A protein surface that mixes nonpolar side chains with exposed backbone poses a double problem. A partner must cover the greasy parts closely enough to displace water, yet compensate the polar groups that lose their water along the way. The site considered here, on thioredoxin from Spirosoma, was such a surface, assembled from strands, a short helix and the neighboring loops.

The target sequence was: MVTKLNYSKERKQEVLLPVLLCFMPVDAHQHLMVNNLMEQLQPKITGRIQVLKIEEIVHPGVAQSFSVNQLPCFVLVWQGIELWRQVGFPTGNLLELLEDCLAKTN

The starting binder, a helical miniprotein of 90 residues, was: MSIIKKIVEAAKEAFDDISDLAKSEAGRQIALVAVRNLIRFVDDYFEEVEDDGDDDDEDEEDPEEYREELESVAKKMKTLLEELEELDRQ

This is the structural model for those sequences.
């Protein structure tokens, strides 16, 4: 029998990472631009923020559930709560925006 | 297409997508937010429709069937919400 680690008073929130939800644009050029942006961001956030990309064609219901009407759209979620969103391409330093948002939450 | 039929189809599609999303650990946080949003949307619809009860004697059959479908999807969404909230507490 494999015994799972069971911490009766441990809160799952202590081990959960924030998720940056990225609603990908359909246009091929914009899709590449967003992928390049995420590739530049990923080494700076590894282990701190998880990235989850949502393709409109594959999962349109997820975008509907977040009331996303314009692509791309970036949404930061932590502990089951939406903390921040940006509609369209970021106008500034995305990493700085995410770090500022998470610092205010802590 | 009638407005309730559009709502039922959208709710079913959204629920399927959210259920797929919930299969991964990262997706569970997103699914929790998404399913809460959907439940609120559906509940708001039911309260609005109750005030707009109109007795079109000849056409009641089709709207009633679609309302039953929406209630069924809403129950599935609430079940998923309970499962996600239980997993989040563990």
């Amino acid at each position: 029998m494999v015994t799972k680690l069971n911490y009766s008073k441990e809160r799952k929130q202590e081990v959960l990472l924030p998720v940056l939800l990225c609603f990908m644009p359909v246009d091929a050029h914009q899709h590449l631009m967003v992928n390049n942006l995420m590739e530049q961001l990923q080494p700076k956030i590894t282990g701190r923020i998880q990235v989850l990309k949502i393709e409109e064609i594959v999962h349109p219901g997820v975008a509907q559930s977040f009331s996303v009407n314009q692509l791309p759209c970036f949404v930061l979620v932590w502990q089951g709560i939406e903390l921040w969103r940006q509609v369209g391409f970021p106008t500034g330093n995305l990493l700085e925006l995410l770090e500022d948002c998470l610092a205010k939450t802590n | 297409m009638s407005i309730i039929k559009k709502i039922v189809e959208a709710a079913k599609e959204a629920f399927d997508d959210i259920s797929d999303l919930a299969k991964s650990e990262a997706g569970r946080q997103i699914a929790l937010v998404a399913v809460r949003n959907l439940i609120r949307f559906v509940d708001d619809y039911f309260e609005e429709v109750e005030d707009d009860g109109d007795d079109d004697d000849e056409d009641e059959e089709d709207p009633e069937e679609y309302r039953e479908e929406l209630e069924s999807v809403a129950k599935k969404m609430k079940t998923l919400l309970e499962e996600l909230e239980e997993l989040d507490r563990q």

All structures and effects on binding described here were computed, and none was measured.

At the outset, the binder's first helix laid A14, D17 and L21 against the target's H59, G61 and V62. Its second helix set I30, V33 and A34 on a nonpolar patch around the target's F66, while Q29 and N37 hydrogen-bonded to target backbone. Each design introduced replacements into the baseline, meaning the best binder so far, and was compared with it.

In the first design, A26G/L87K was predicted to weaken binding. The binder's A26, in the second helix, had only grazed the target's V19 and Q50, and glycine grazed L52 instead. Position 87, in the third helix, made no lasting contact with either side chain. The binder's I30 reached target L52, but Q29 lost its hydrogen bond to the backbone of target Q79, and A34 came off target F66. Glycine may have loosened the helix, although the lysine could also have contributed.

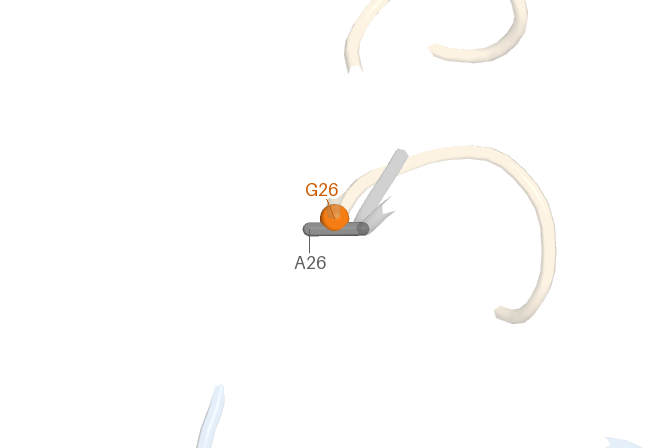
A26G, with the old binder laid onto the new pose and no target residue near enough to draw; in the close-ups, old side chains are gray, new ones orange and target residues blue. Only one of the repeated predictions is pictured each time, with dashes for its possible hydrogen bonds; only those that persist from model to model count as bonds in the text.

Once E13D/I18P/D88E was in the sequence, predicted affinity was far lower. The original residues had been marginal to the interface: E13 brushed the target's P60 and Q64, I18 its S65, and D88 its L16. The variant could not be placed reliably on the target. Proline was the likeliest cause, since it lacks a backbone NH and would disrupt the first helix right beside the binder's D17.

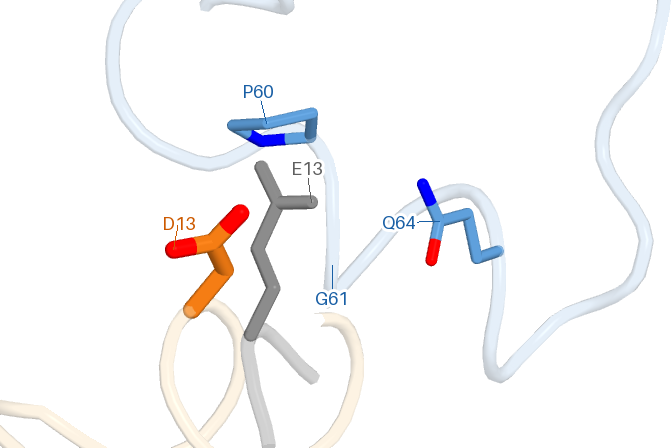
E13D near target P60, G61 and Q64, with the variant laid onto the earlier design's pose.

When V33L/A34I was evaluated, the result was a far looser predicted binder than the baseline. V33 had nestled among the target's F66, V77, G80 and I81, with A34 also resting on F66. With both enlarged, no convincing complex emerged. The nonpolar character was preserved, so the trouble was probably steric: added bulk on this face would hold the second helix away from the target.

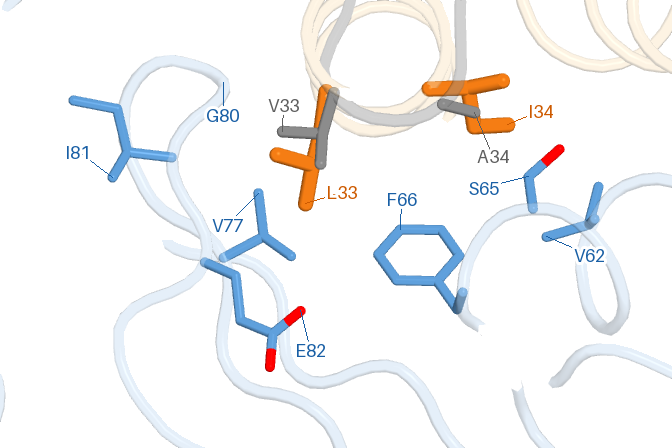
V33L/A34I with target V62, S65, F66, V77, G80, I81 and E82.

According to the structural model, A26G/A34I greatly decreased binding. Again no dependable arrangement was found to succeed the one in which A34 lay on target F66. Because the first design had still docked with glycine at 26, suspicion fell on the isoleucine shared with the previous design. The space against the aromatic ring apparently suited a methyl group better than a branched chain.

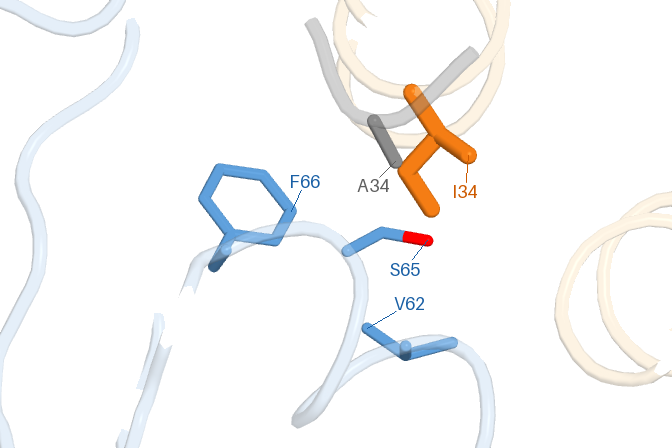
A34I beside target V62, S65 and F66.

With D20N/L32S applied, predicted binding was sharply reduced. The binder's D20 had been at the fringe of target H59, and L32 had covered target G80; the variant's position on the target was left uncertain. Glycine exposes a flat stretch of backbone that leucine can shield and a small, polar serine cannot. That loss offered one explanation, and removal of the charge near the histidine another.

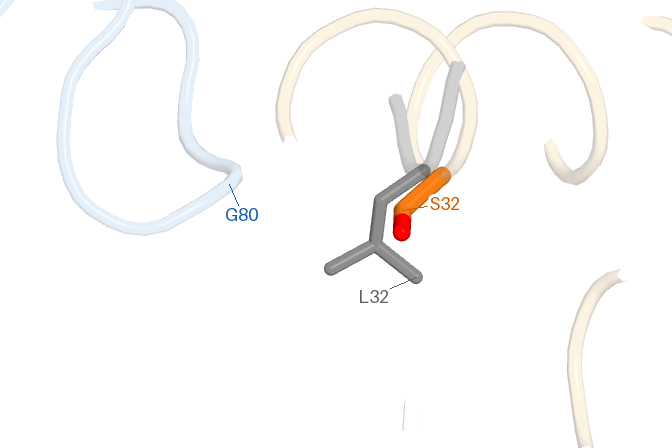
L32S near target G80, with the variant laid onto the earlier design's pose.

E25A/I30V, when placed in the baseline, seemed favorable to predicted binding, and both replacements were carried forward. Alanine at 25 gave up a faint contact with target L16. In the second helix, I30 had lain against the target's V19, L21, F66 and V77, and valine kept all but V77. Touching less was therefore no handicap, perhaps because the shorter side chain let the helix settle more comfortably.

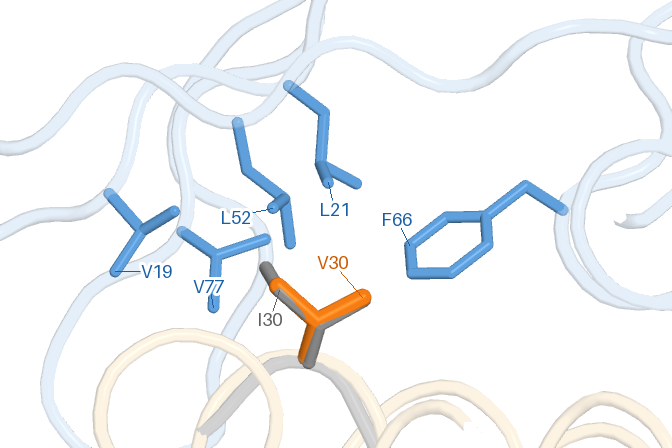
I30V among target V19, L21, L52, F66 and V77.

A25E/V35L/E69Q in the binder left computed binding essentially as it was, and the baseline stood. None of these positions held a persistent contact before or after. Since glutamate returned to 25 at no evident cost, the preceding gain more plausibly came from V30, though the accompanying replacements kept this from being a clean test.

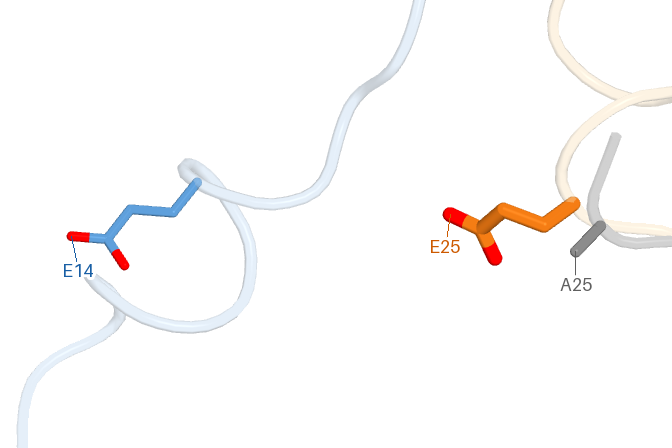
A25E with target E14.

Once S19A/L21I was in the sequence, predicted affinity was higher, and this design became the baseline. In the first helix, the binder's L21 had rested on target V62, whereas isoleucine spanned both V62 and H59. The binder's D20 also gained a hydrogen bond to H59. Branching nearer the backbone may have fitted this edge of the site better. Position 19 stayed clear of the target, but alanine favors a helix more than serine does and could have helped indirectly.

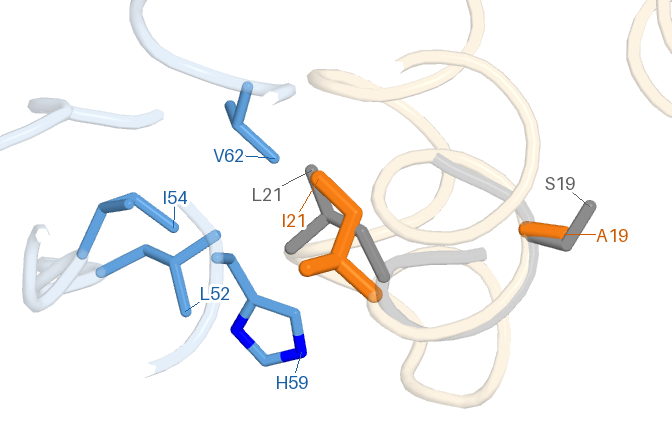
L21I/S19A with target L52, I54, H59 and V62.

Evaluation of K23Q/D88M gave a tighter predicted binder than the baseline, and the pair was retained. Neither residue at 23 engaged the target. In the third helix, D88 had scarcely reached target L16, while methionine settled against it. A carboxylate is a poor neighbor for leucine, and a flexible nonpolar chain a natural one, so the gain probably arose from this extension of the interface.

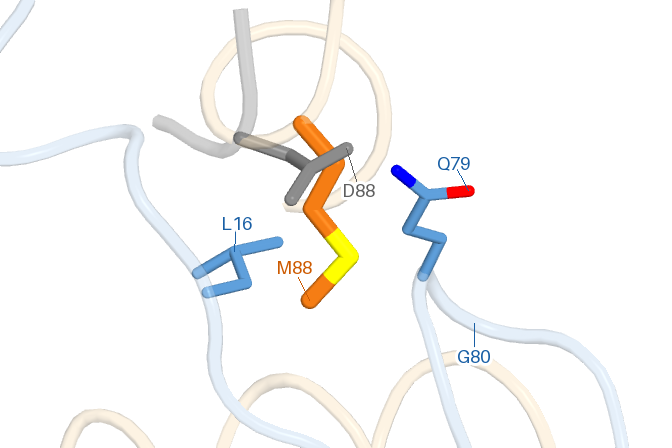
D88M with target L16, Q79 and G80.

According to the structural model, D16E/L38R decreased binding, and it was set aside. Binder position 16 remained out of contact. L38, in the second helix, had also been out of contact, but arginine stretched across to lie against target S65. The contacts did not explain the decline, since the only recognizable change was an addition.

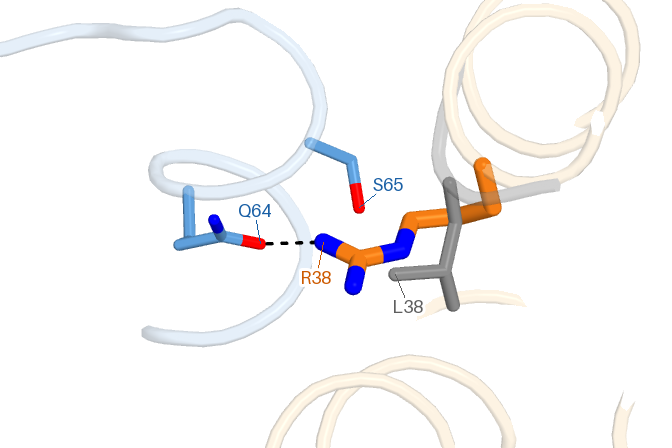
L38R near target Q64 and S65.

With L84V/L87I applied, binding was reduced in the prediction. Neither third-helix position bore steadily on the target in either form, yet the nearby M88 lost its hold on target L16. Valine and isoleucine branch at the β-carbon and are less comfortable in helices than leucine. Together they may have altered the support for the methionine.

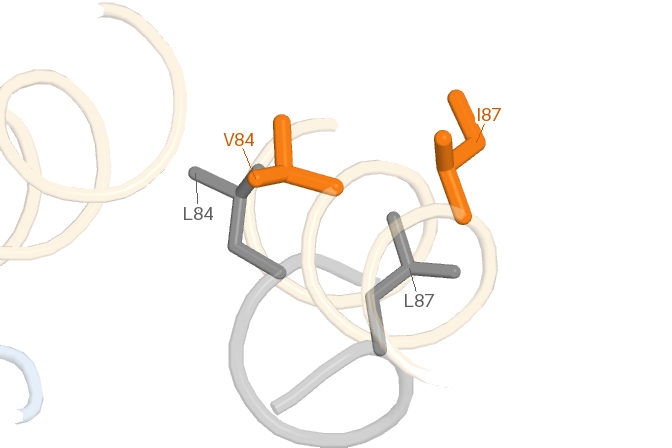
L84V/L87I, with the old binder laid onto the new pose and no target residue near enough to draw.

It seemed from the model that F15Y/R36Q was inconsequential for binding, and it was not adopted. Position 15 had no stable contact with either ring. The binder's R36 had donated a hydrogen bond to the backbone of target G80, which glutamine only skimmed. That bond was apparently dispensable, as can happen when water serves a carbonyl about as well as a side chain does.

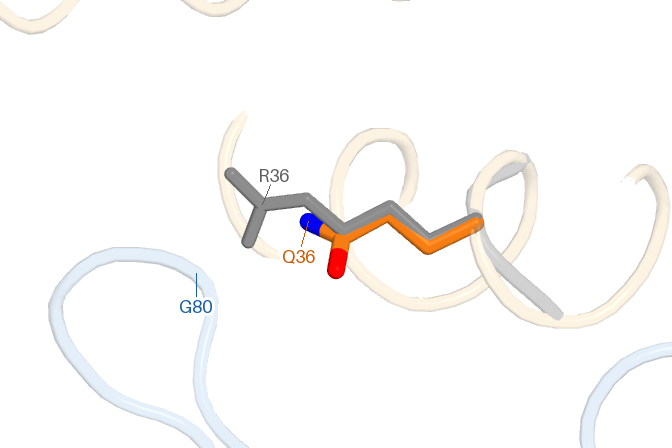
R36Q beside target G80.

A14T/I21L/A26S in the binder was predicted to weaken binding greatly. Threonine at 14 still lay on target G61, but leucine at 21 kept only V62 and relinquished H59. A26, by now seated on the target's V19 and Q50, became a serine that hardly met them. The binder's D17 gained a hydrogen bond to H59, while Q29 slipped from target V19 and A34 from target F66. Hydroxyl groups at close approaches may have been costly to bury, but their effect could not be separated from the reversal at 21.

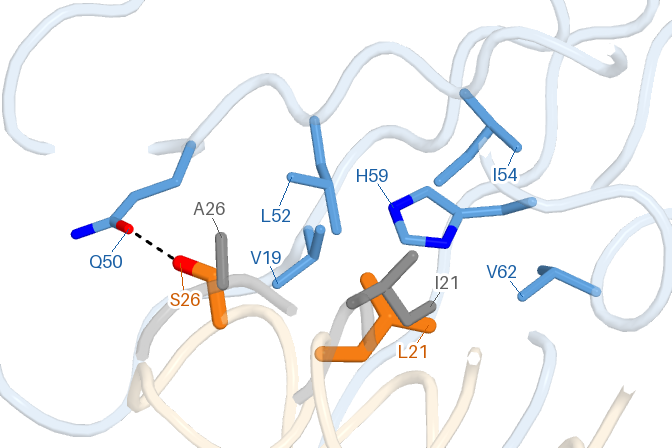
I21L/A26S with target V19, Q50, L52, I54, H59 and V62.

Once L38R/E68K/L87I was in the sequence, predicted affinity was higher, and all three replacements entered the baseline. Arginine again lay against target S65, where leucine had made no contact, while positions 68 and 87 in the third helix stayed off the interface. L38R and L87I had each appeared in a poorer design with a different companion. The difference might have come from E68K, from the shift toward positive charge or from the combination; the contacts did not settle it.

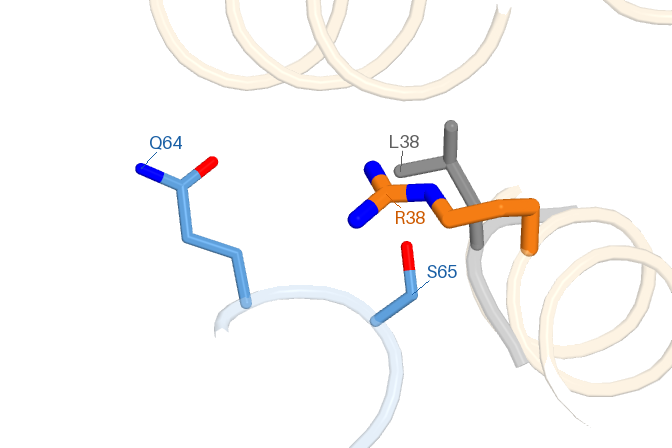
L38R with target Q64 and S65.

When R28E/V33A/L84F was evaluated, the result was a far looser predicted binder. Positions 28 and 84 had no lasting contacts in either form. Alanine at 33 retained the target's F66 and G80 but no longer reached V77 or I81, and the binder shifted on the site. New contacts, Q29 against target Q79 and a hydrogen bond from R38 to target S65, did not compensate. Taken with the earlier leucine variant, this suggested a pocket sized for valine, although neither replacement was tested alone.

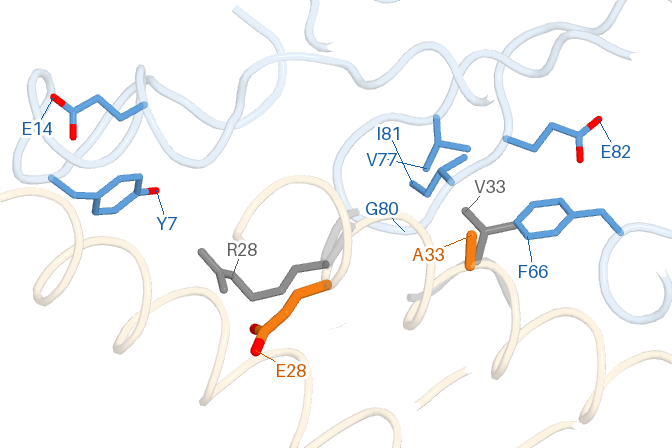
V33A/R28E with target Y7, E14, F66, V77, G80, I81 and E82.

According to the structural model, A10Q/D16E left binding practically unaffected, so the baseline was kept. Glutamine at 10 only brushed target Q64, as alanine had, and position 16 again contributed no contact. These first-helix sites appeared to have room for longer polar chains. D16E thus looked an unlikely sole cause of the earlier decline with L38R.

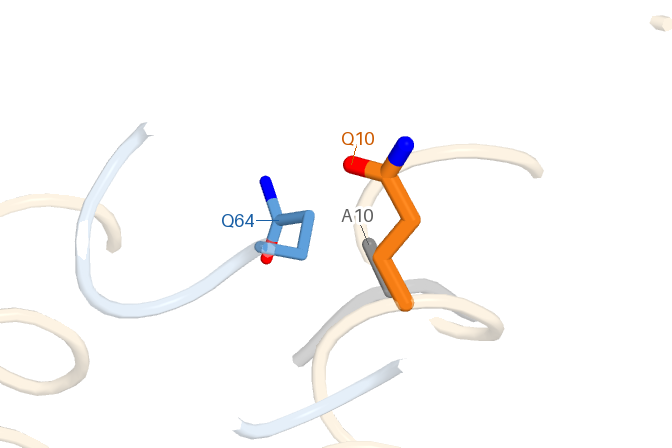
A10Q near target Q64.

With E9A/F15Y/D51E applied, predicted binding was maintained, and nothing was carried forward. Positions 9 and 15 in the first helix and 51 in a loop had no regular contact with the target before or after. Removing a charge, adding a hydroxyl and lengthening an acid presumably mattered little so far from the contact surface.

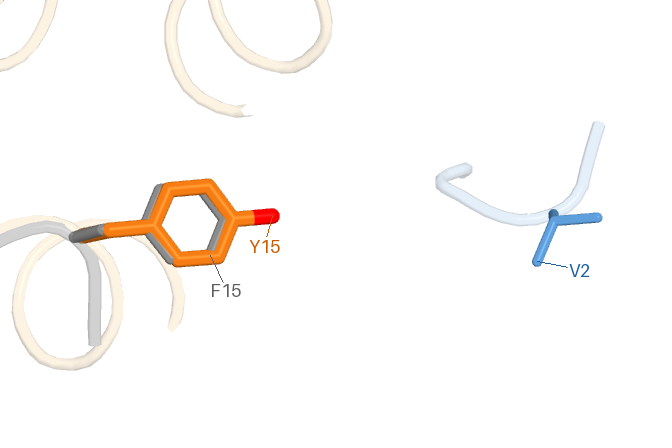
F15Y with target V2.

I21V/Q90T, when placed in the baseline, seemed inconsequential for predicted binding and was not kept. Valine at 21 let go of target V62 but held H59. At the binder's C-terminus, a glancing approach to the target's K12, Q13 and E14 narrowed to Q13. Both β-branched residues at 21 reached the histidine and leucine did not, suggesting that shape counted for more than length there.

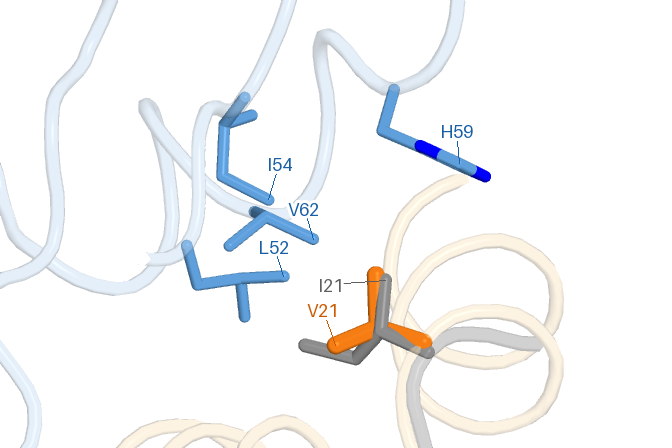
I21V with target L52, I54, H59 and V62.

I3R/F15Y in the binder left computed binding about as it was. Both first-helix positions remained without a sustained target contact, which probably explained why even a change from a nonpolar to a charged side chain passed unnoticed. The baseline was unchanged.

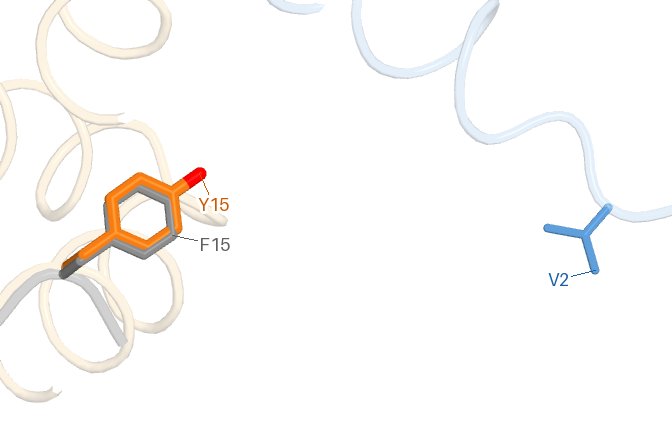
F15Y shown with target V2.

The best design overall carried S19A/L21I/K23Q/E25A/I30V/L38R/E68K/L87I/D88M. It was predicted to bind far better than the starting binder, with a confidently modelled interface.

Its sequence was: MSIIKKIVEAAKEAFDDIADIAQSAAGRQVALVAVRNRIRFVDDYFEEVEDDGDDDDEDEEDPEEYRKELESVAKKMKTLLEELEEIMRQ

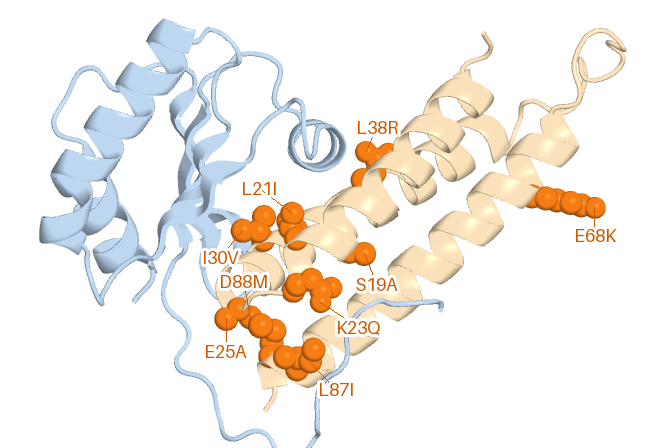
The whole final complex, with the target pale blue, the binder pale orange and the side chains that differ from the start as orange spheres.

The predictions favored compact nonpolar side chains on the binder's second helix. V30 met the target's V19, L21, L52 and F66, and V33 filled the space among its F66, V77, G80 and I81. Alanines at 26 and 34 suited the close approaches to target V19 and F66, and L32 covered target G80. Around this core, the binder's Q29 hydrogen-bonded to the backbone of target L17 and Q79, and N37 to that of S65, against which R38 and F41 also lay. On the first helix, the preferred arrangement had alanine at 14 against target G61, with D17, D20 and a β-branched residue at 21 gathered around target H59. On the third, it had methionine at 88 against target L16 and Q79.

The predictions disfavored designs with extra bulk at 34, a larger or smaller residue at 33, glycine or serine at 26, serine at 32, or proline within the first helix. Each warning was an inference from replacements made in combination. Most positions away from the target were tolerant, but changes near M88 called for care, and the modelled site rewarded a close fit more consistently than it rewarded an additional contact.